# A nanobody against a Burkholderiales ribosome hibernation promoting factor

Target, ribosome hibernation promoting factor from Burkholderiales: MNLKISGHHLELTPSLREFVVNKLERVLRHFDQLIGAEVILSVDKTKEKTGRQIASITVYLKGKEIFVEKCDENMYAAIDKLIDMLDRKVMQYKDKVQDHGREALKHQQPPEAEPLQ

Starting nanobody: DVQLQASGGGSVQAGGSLRLSCVASQNVSTFNGVGWYRQVPGSQRERVALIYGDDIDYAGSVEGRFTISRDNAKNSIYLQMNNLKPEDSAVYYCRAVRSGFYWGQGTQVTVSS

Modelled complex:
């Protein structure tokens, strides 16, 4: 899996990195449409406590990008929220790819990955 | 920290060609990925072409007509656009990926029939 993980205003410990990798491996396992993923874990002290720990991912798929961002007061909780939402979006994508043999081709949805917004 | 300067837009007739260029302020070999995106007013920005690691992907609507490339010596990213159609009219943006996203300014492409 072509996965890059970066920390922004936090120490990216081996434990935290391993937590992210293990969670993503389950969601993205055995997925030949996967090009790669970028994870950014960050802290923004200007936000309220519940929003200070921020986890985001961009998943690069053939024909689509998926972007998810979640926050929490605890980074592991933010990552769990991120993974839950990502899992739903990946399952929707897998269903559409598998449905090509059962239905007519559908228009691809516009990418949601506009991280500057 | 990364700045991207996009250029090469303009007006062409349907069937024509344009080459978009994007010059980076840092070495393009350090990027995890580079891409070209386009936006029509009132719509979300859509990915047109991507290089990420060793993989290249194109939107279905441009496959076979557009080619993304990079030139490490010139610190540049290109989009060669051939057999242009009116539907390709949009503002085009380059993007670099390295521990975050960096966008160039838009360059307008207008294809008239």
């Amino acid at each position: 899996m072509n996965l890059k993980i970066s920390g922004h205003h936090l120490e990216l410990t081996p434990s935290l990195r391993e937590f992210v990798v293990n969670k993503l491996e389950r969601v993205l396992r055995h997925f030949d449409q996967l090009i790669g993923a970028e994870v950014i874990l960050s802290v923004d002290k200007t936000k309220e406590k519940t929003g200070r720990q921020i986890a985001s991912i961009t998943v690069y798929l053939k024909g689509k990008e998926i972007f998810v961002e979640k926050c929490d007061e605890n980074m592991y909780a933010a990552i769990d929220k991120l993974i839950d939402m990502l899992d739903r979006k990946v399952m929707q994508y897998k269903d559409k790819v598998q449905d090509h043999g059962r239905e007519a081709l559908k228009h691809q949805q516009p990418p949601e990955a506009e991280p500057l917004q | 920290d990364v700045q991207l300067q996009a250029s090469g837009g303009g007006s062409v007739q349907a069937g024509g060609s344009l080459r978009l260029s994007c010059v980076a302020s840092q070495n393009v070999s350090t990027f995890n990925g580079v891409g070209w995106y386009r936006q029509v007013p009132g719509s979300q920005r859509e990915r047109v072409a991507l290089i990420y690691g060793d993989d290249i992907d194109y939107a279905g609507s441009v496959e076979g007509r557009f080619t993304i490339s990079r030139d490490n010596a010139k610190n540049s990213i290109y989009l060669q656009m051939n057999n242009l159609k009116p539907e390709d009219s949009a503002v085009y943006y380059c993007r670099a990926v390295r521990s975050g996203f960096y966008w160039g300014q838009g360059t307008q492409v207008t294809v008239s029939s």

The site lay mainly on the target's β-strands, where Ile35, Tyr60 and the acidic Glu38 and Glu65 met the nanobody's CDRs and neighboring framework. Residues are numbered sequentially along each chain, not by an antibody scheme, and all substitutions are in the binder. Every structure and effect described here was computed, with designs judged at their predicted interface, and none was measured.

## CDR2 and its flanking loops

Y52G removed the side chain of Tyr52, which lay against the target's Asn2, Ile35, Gly36, Glu38 and Tyr60 and hydrogen-bonded to Glu38. Predicted binding was greatly reduced. The mutant could not be placed reliably on the target, probably because glycine left this broad patch uncovered.

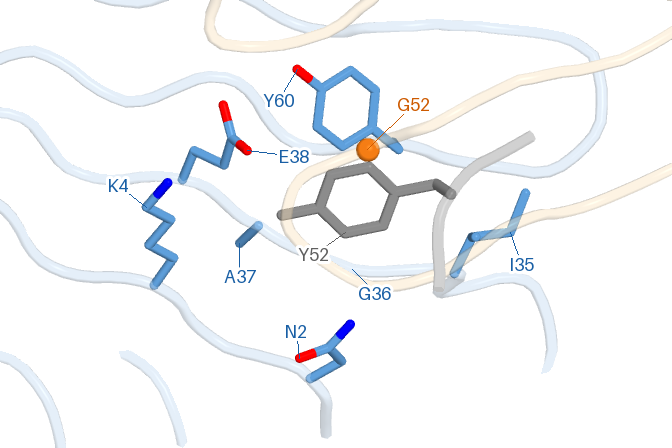
Y52G near target Asn2, Glu38 and Tyr60, with the old side chain in gray, the new one in orange and target residues in blue. The close-ups each come from a single predicted structure, whose polar contacts are dashed; the text follows the consensus of the predictions, so the two can differ.

G53N added a side chain where Gly53 had only grazed the target's Asn2. This mutant was expected to be a weaker binder than the starting design. Asn53 did form a hydrogen bond to Asn2, so the contacts do not explain the loss.

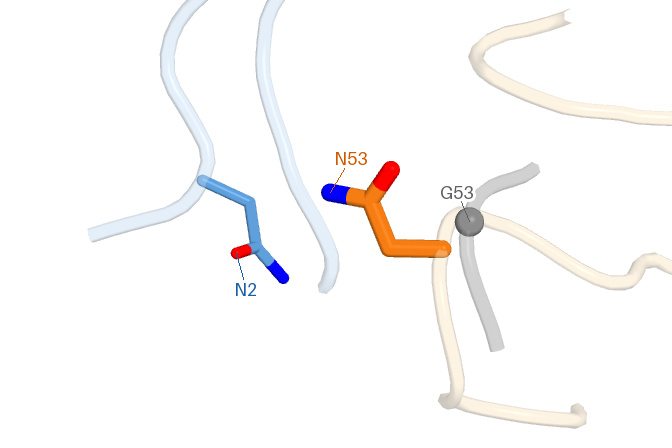
G53N beside target Asn2.

R95Q+F101T changed two CDR3 residues: Arg95, salt-bridged to the target's Glu65, and Phe101, which rested on its Thr58. The calculation strongly disfavored the pair, and no dependable complex emerged. Losing the charge, the ring or both could have been responsible.

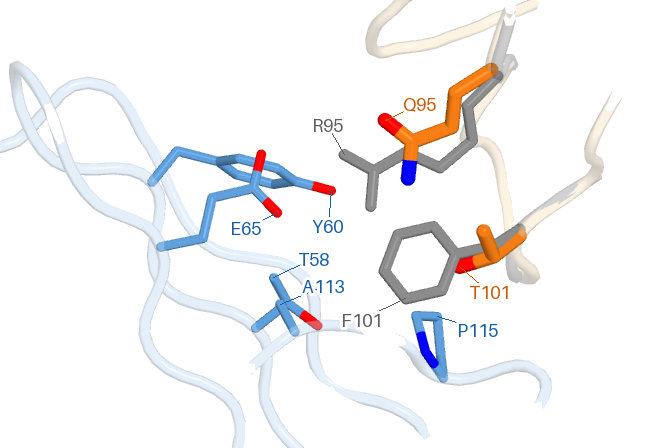
R95Q+F101T, overlaid on the earlier pose, near target Thr58, Tyr60 and Glu65.

N32L+Y52G combined removal of the Tyr52 ring with replacement of Asn32 in CDR1, which touched the target's Lys4 and hydrogen-bonded to Glu38. Predicted affinity was much lower, and the binding mode was uncertain. Y52G alone had done the same, so little could be learned about leucine.

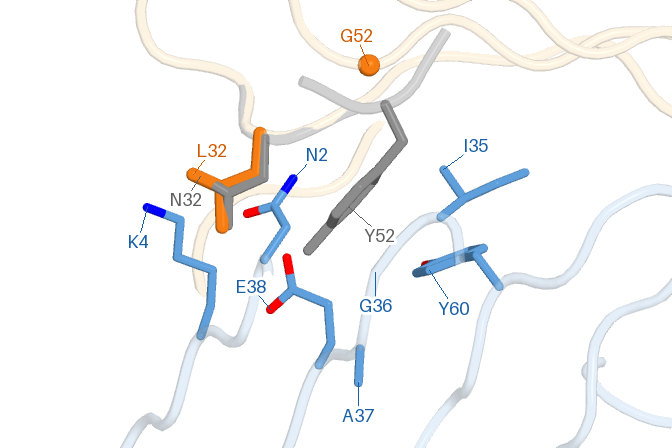
N32L+Y52G, overlaid on the earlier pose, near target Lys4, Glu38 and Tyr60.

Y52I put a branched aliphatic side chain in place of the ring spanning the target's Asn2, Gly36 and Tyr60. It was expected to reduce affinity sharply. Again there was no trustworthy placement, suggesting that hydrophobicity could not stand in for a flat ring.

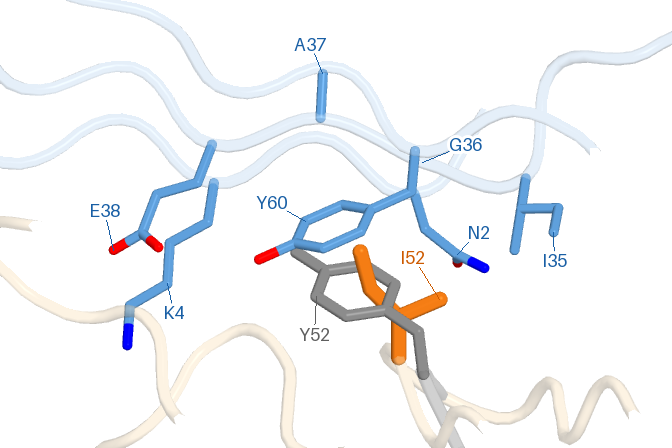
Y52I near target Asn2, Gly36 and Tyr60.

D55R reversed the charge of Asp55, which sat against the target's Ile35. Predicted binding was improved, and this mutant became the current lead. Arg55 kept the Ile35 contact and hydrogen-bonded to the backbone of the target's Leu34, while the binder's Asp54 gained a hydrogen bond to Asn2. Arginine's length probably let it lie along the isoleucine and still reach a carbonyl.

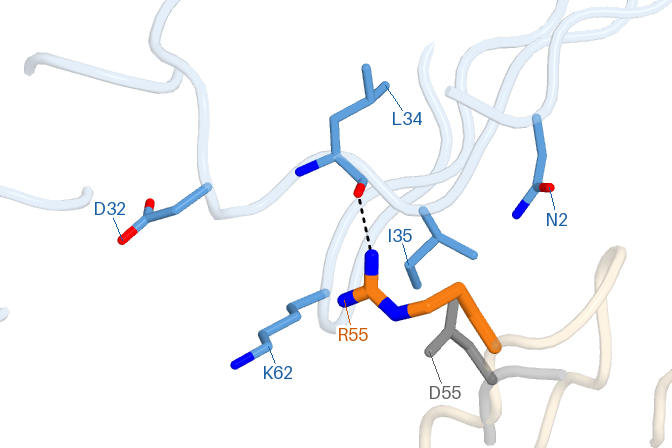
D55R near target Leu34 and Ile35.

Y52G was then made in the D55R background, where Tyr52 touched the target's Asn2, Gly36 and Tyr60 and hydrogen-bonded to Glu38 and the Ala37 backbone. The mutant was expected to be a far weaker binder than the current lead. No reliable complex was found, so Arg55 apparently could not make up for the ring.

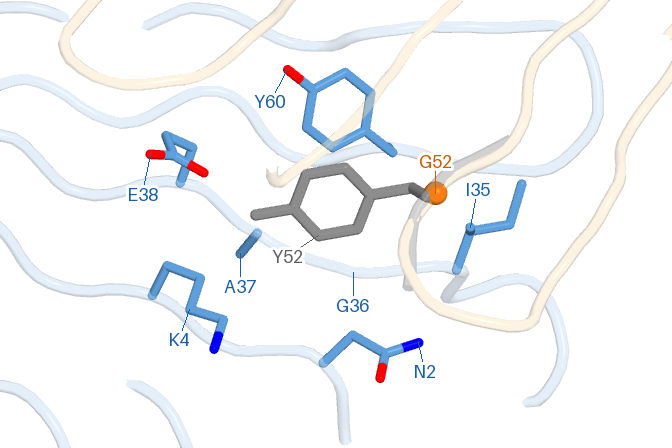
Y52G in the D55R background, overlaid on the earlier pose, near target Ala37, Glu38 and Tyr60.

Y52F removed only the hydroxyl from that tyrosine, with its hydrogen bonds to the target's Ala37 and Glu38. The calculation favored the substitution, and it joined D55R in the current lead. Phe52 packed against Asn2, Lys4, Gly36, Ala37, Glu38 and Tyr60, and its backbone bonded to Asn2.

Elsewhere, the binder's Tyr58 and Glu63 engaged the target's Lys62 and the Gly100 backbone bonded to Glu38, though the Asp54 bond and Val97 packing were lost. The ring seemed to be what mattered, and it may have settled better without a hydroxyl to satisfy.

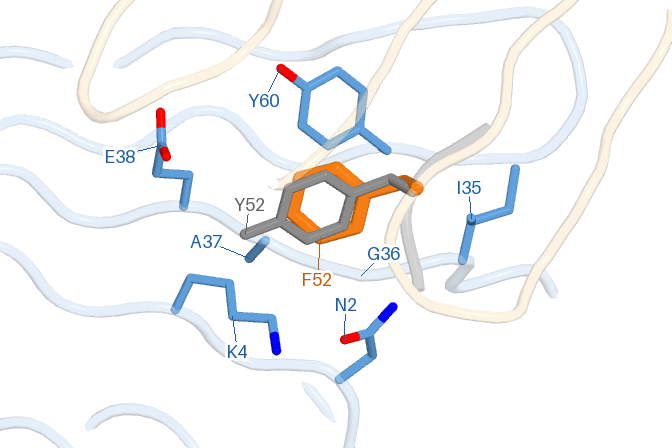
Y52F near target Asn2, Lys4, Glu38 and Tyr60.

F52V+G100S replaced that broadly packed ring along with Gly100, whose backbone bonded to the target's Glu38. Predicted affinity was far lower. The nanobody shifted, Val52 packed only on Tyr60, Ser100 scarcely reached Ile40, and the Tyr58 and Glu63 links to Lys62 disappeared. Ring loss would fit the earlier results, but the serine may have contributed.

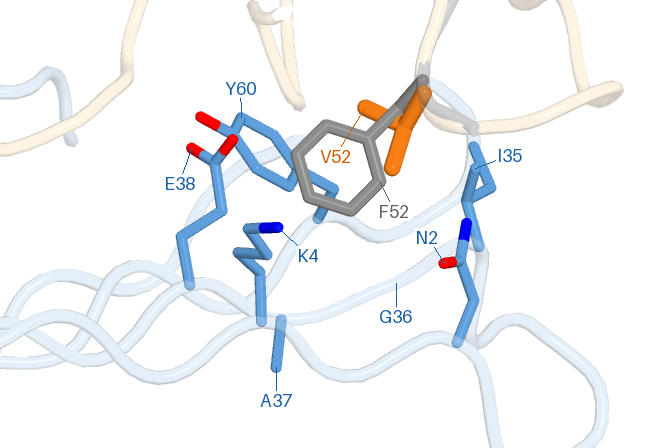
The F52V substitution near target Gly36, Glu38 and Tyr60.

## Around the target's Glu38 and Tyr60

V97T introduced a hydroxyl at Val97 in CDR3, which brushed the target's Glu38 and Tyr60. Predicted binding was essentially unchanged, and valine was retained. Thr97 hydrogen-bonded to Glu38, but the binder's Ser99 and Gly100 lost their backbone bonds to that residue, and Ser99 its bond to Ser6. The gains and losses probably cancelled.

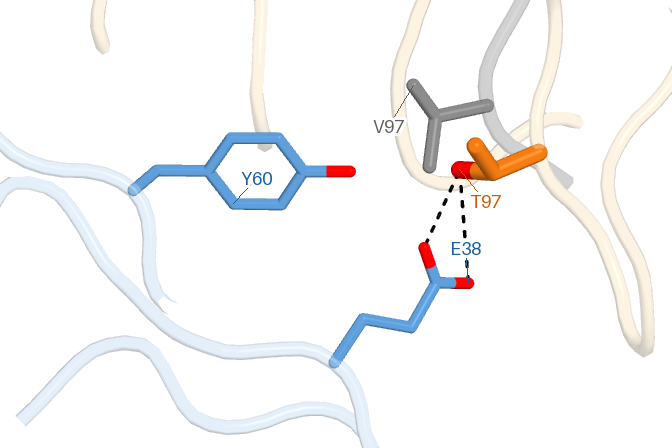
V97T beside target Glu38 and Tyr60.

G33S added a side chain at Gly33 in CDR1, which had no consistent contact with the target. It was expected to enhance affinity and was carried into the current lead. Ser33 hydrogen-bonded to both Glu38 and Tyr60, and the binder's Arg47 gained contacts with the target's Lys64, although Phe52 and Tyr58 lost backbone bonds. A short hydroxyl side chain seemed well sized to link two polar groups in a narrow space.

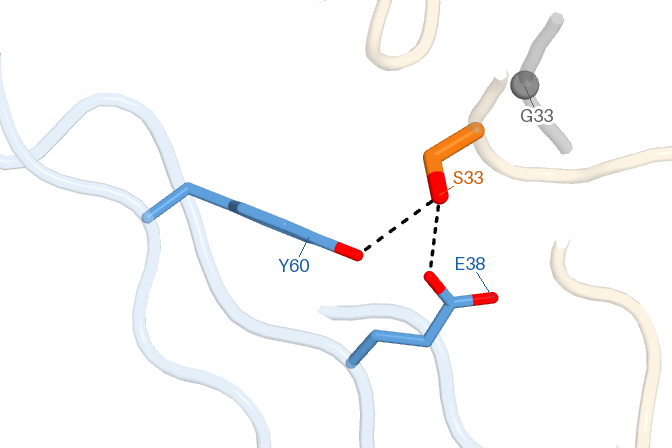
G33S beside target Glu38 and Tyr60.

## The CDR3 and CDR2 sides of the interface

G100R+F101R replaced Gly100, by then just skimming the target's Ile40, and Phe101, which lay on Ile40 and Phe67. Predicted affinity was higher, and the current lead took both substitutions. Arg100 rested against the target's His8. Arg101 preserved the old packing, hydrogen-bonded to Ser56 and Thr58, and formed a salt bridge with Glu114 in the target's C-terminal tail.

The binder's Tyr93 also met Leu116 in that tail, and the Arg98 backbone bonded to Ser6. Arginine's aliphatic stem and charged tip plausibly suited this mixed surface, though the gain could not be divided between the two substitutions.

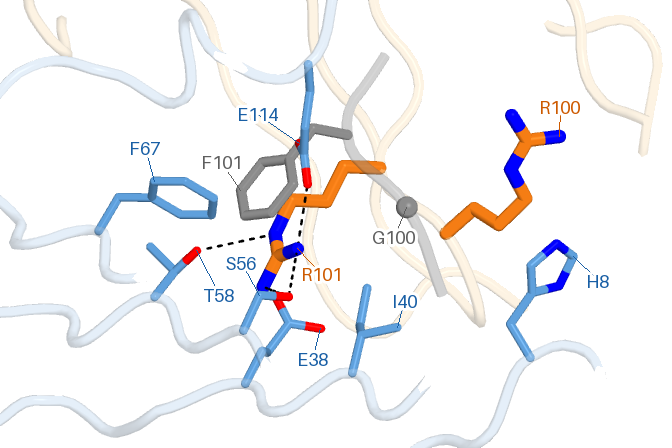
G100R+F101R near target His8, Ile40, Ser56, Thr58, Phe67 and Glu114.

L50Y enlarged Leu50 in CDR2, which packed against the target's Tyr60. This was strongly disfavored by the calculation. Tyr50 still touched Tyr60, while the binder's Tyr93 lost Leu116. The contacts hardly account for so large a drop, though the ring may have fitted poorly in leucine's space.

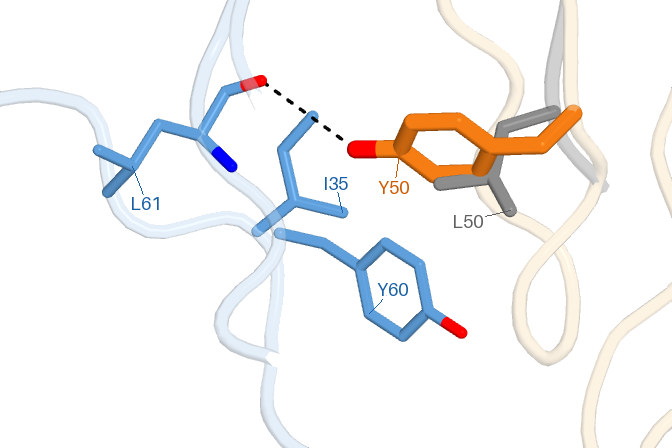
L50Y near target Ile35, Tyr60 and Leu61.

R101V shortened the side chain that reached the target's Ile40, Ser56, Thr58, Phe67 and Glu114. Predicted binding was reduced. Val101 kept only a faint contact with Ile40, and the binder's Tyr93 and Trp103 lost their contacts with Leu116 and Glu114, respectively. Arg101 therefore appeared to contribute in its own right, perhaps partly by holding the tail nearby.

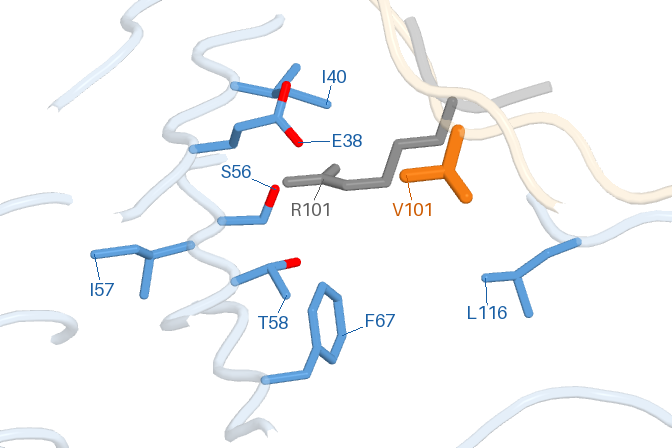
R101V near target Ile40, Ser56, Thr58 and Phe67.

L50P put proline in place of the leucine resting on the target's Tyr60. The mutant was expected to be a much weaker binder. Pro50 left Tyr60 and only grazed Glu65, Ser33 lost its bond to Glu38, and Arg47 traded backbone bonds to Leu61 and Lys64 for one to Gly63. Proline probably distorted the binder's strand as well as giving up leucine's fit.

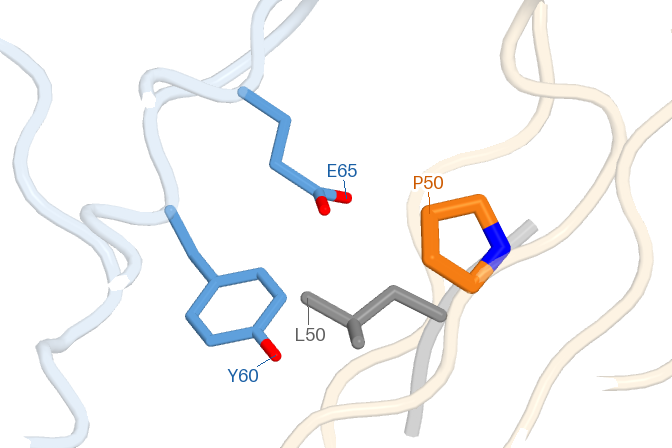
L50P near target Tyr60 and Glu65.

S33K+F52Y lengthened Ser33, which bonded to the target's Glu38 and Tyr60, and restored the hydroxyl to Phe52, which covered Asn2, Lys4, Gly36, Glu38 and Tyr60. The pair was expected to reduce affinity substantially. Lys33 formed a salt bridge with Glu38 and lay against Tyr60, but Tyr52 packed only on Ile35, and the binder's Asn32 and Arg55 lost packing contacts. Lysine may have crowded the ring out, although tyrosine had already been less favored than phenylalanine.

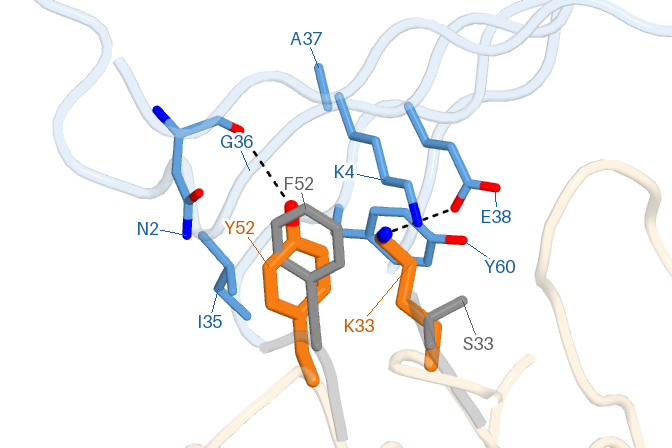
S33K+F52Y near target Ile35, Glu38 and Tyr60.

## The resulting interface

The best design carried G33S+Y52F+D55R+G100R+F101R. Its complex was modelled with confidence, and its predicted binding was greatly improved over the start.

Final nanobody: DVQLQASGGGSVQAGGSLRLSCVASQNVSTFNSVGWYRQVPGSQRERVALIFGDRIDYAGSVEGRFTISRDNAKNSIYLQMNNLKPEDSAVYYCRAVRSRRYWGQGTQVTVSS

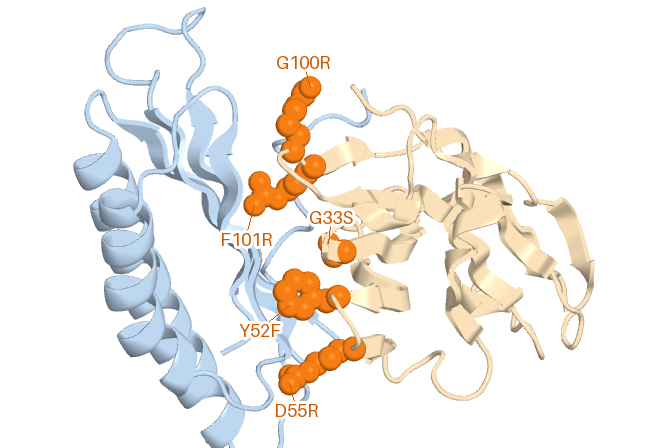
The whole final complex, with the target in pale blue, the binder in pale orange and side chains that differ from the start as orange spheres.

The predictions favored an aromatic ring at binder position 52, preferably phenylalanine, over the target's Gly36, Glu38 and Tyr60. Nearby, they favored a small hydrogen-bonding serine at 33 and leucine at 50. Toward the edges they favored arginine: at 55 along Ile35, and at 100 and 101 as a pair, with Arg101 spanning the Ile40 and Phe67 patch and reaching Glu114.

The binder's Tyr37 and Arg47 held the target's Glu65, Asp57 paired with Lys62, Asn32 bonded to Glu38, and Arg95 bonded to Thr58 and Tyr60. None of these was varied alone, so their individual importance remained unknown.

The calculations argued against glycine or branched aliphatic residues at 52, tyrosine or proline at 50, asparagine at 53, valine at 101, and lysine at 33 together with tyrosine at 52. An added hydrogen bond or salt bridge did not by itself ensure higher predicted affinity, least of all where the ring's packing was lost.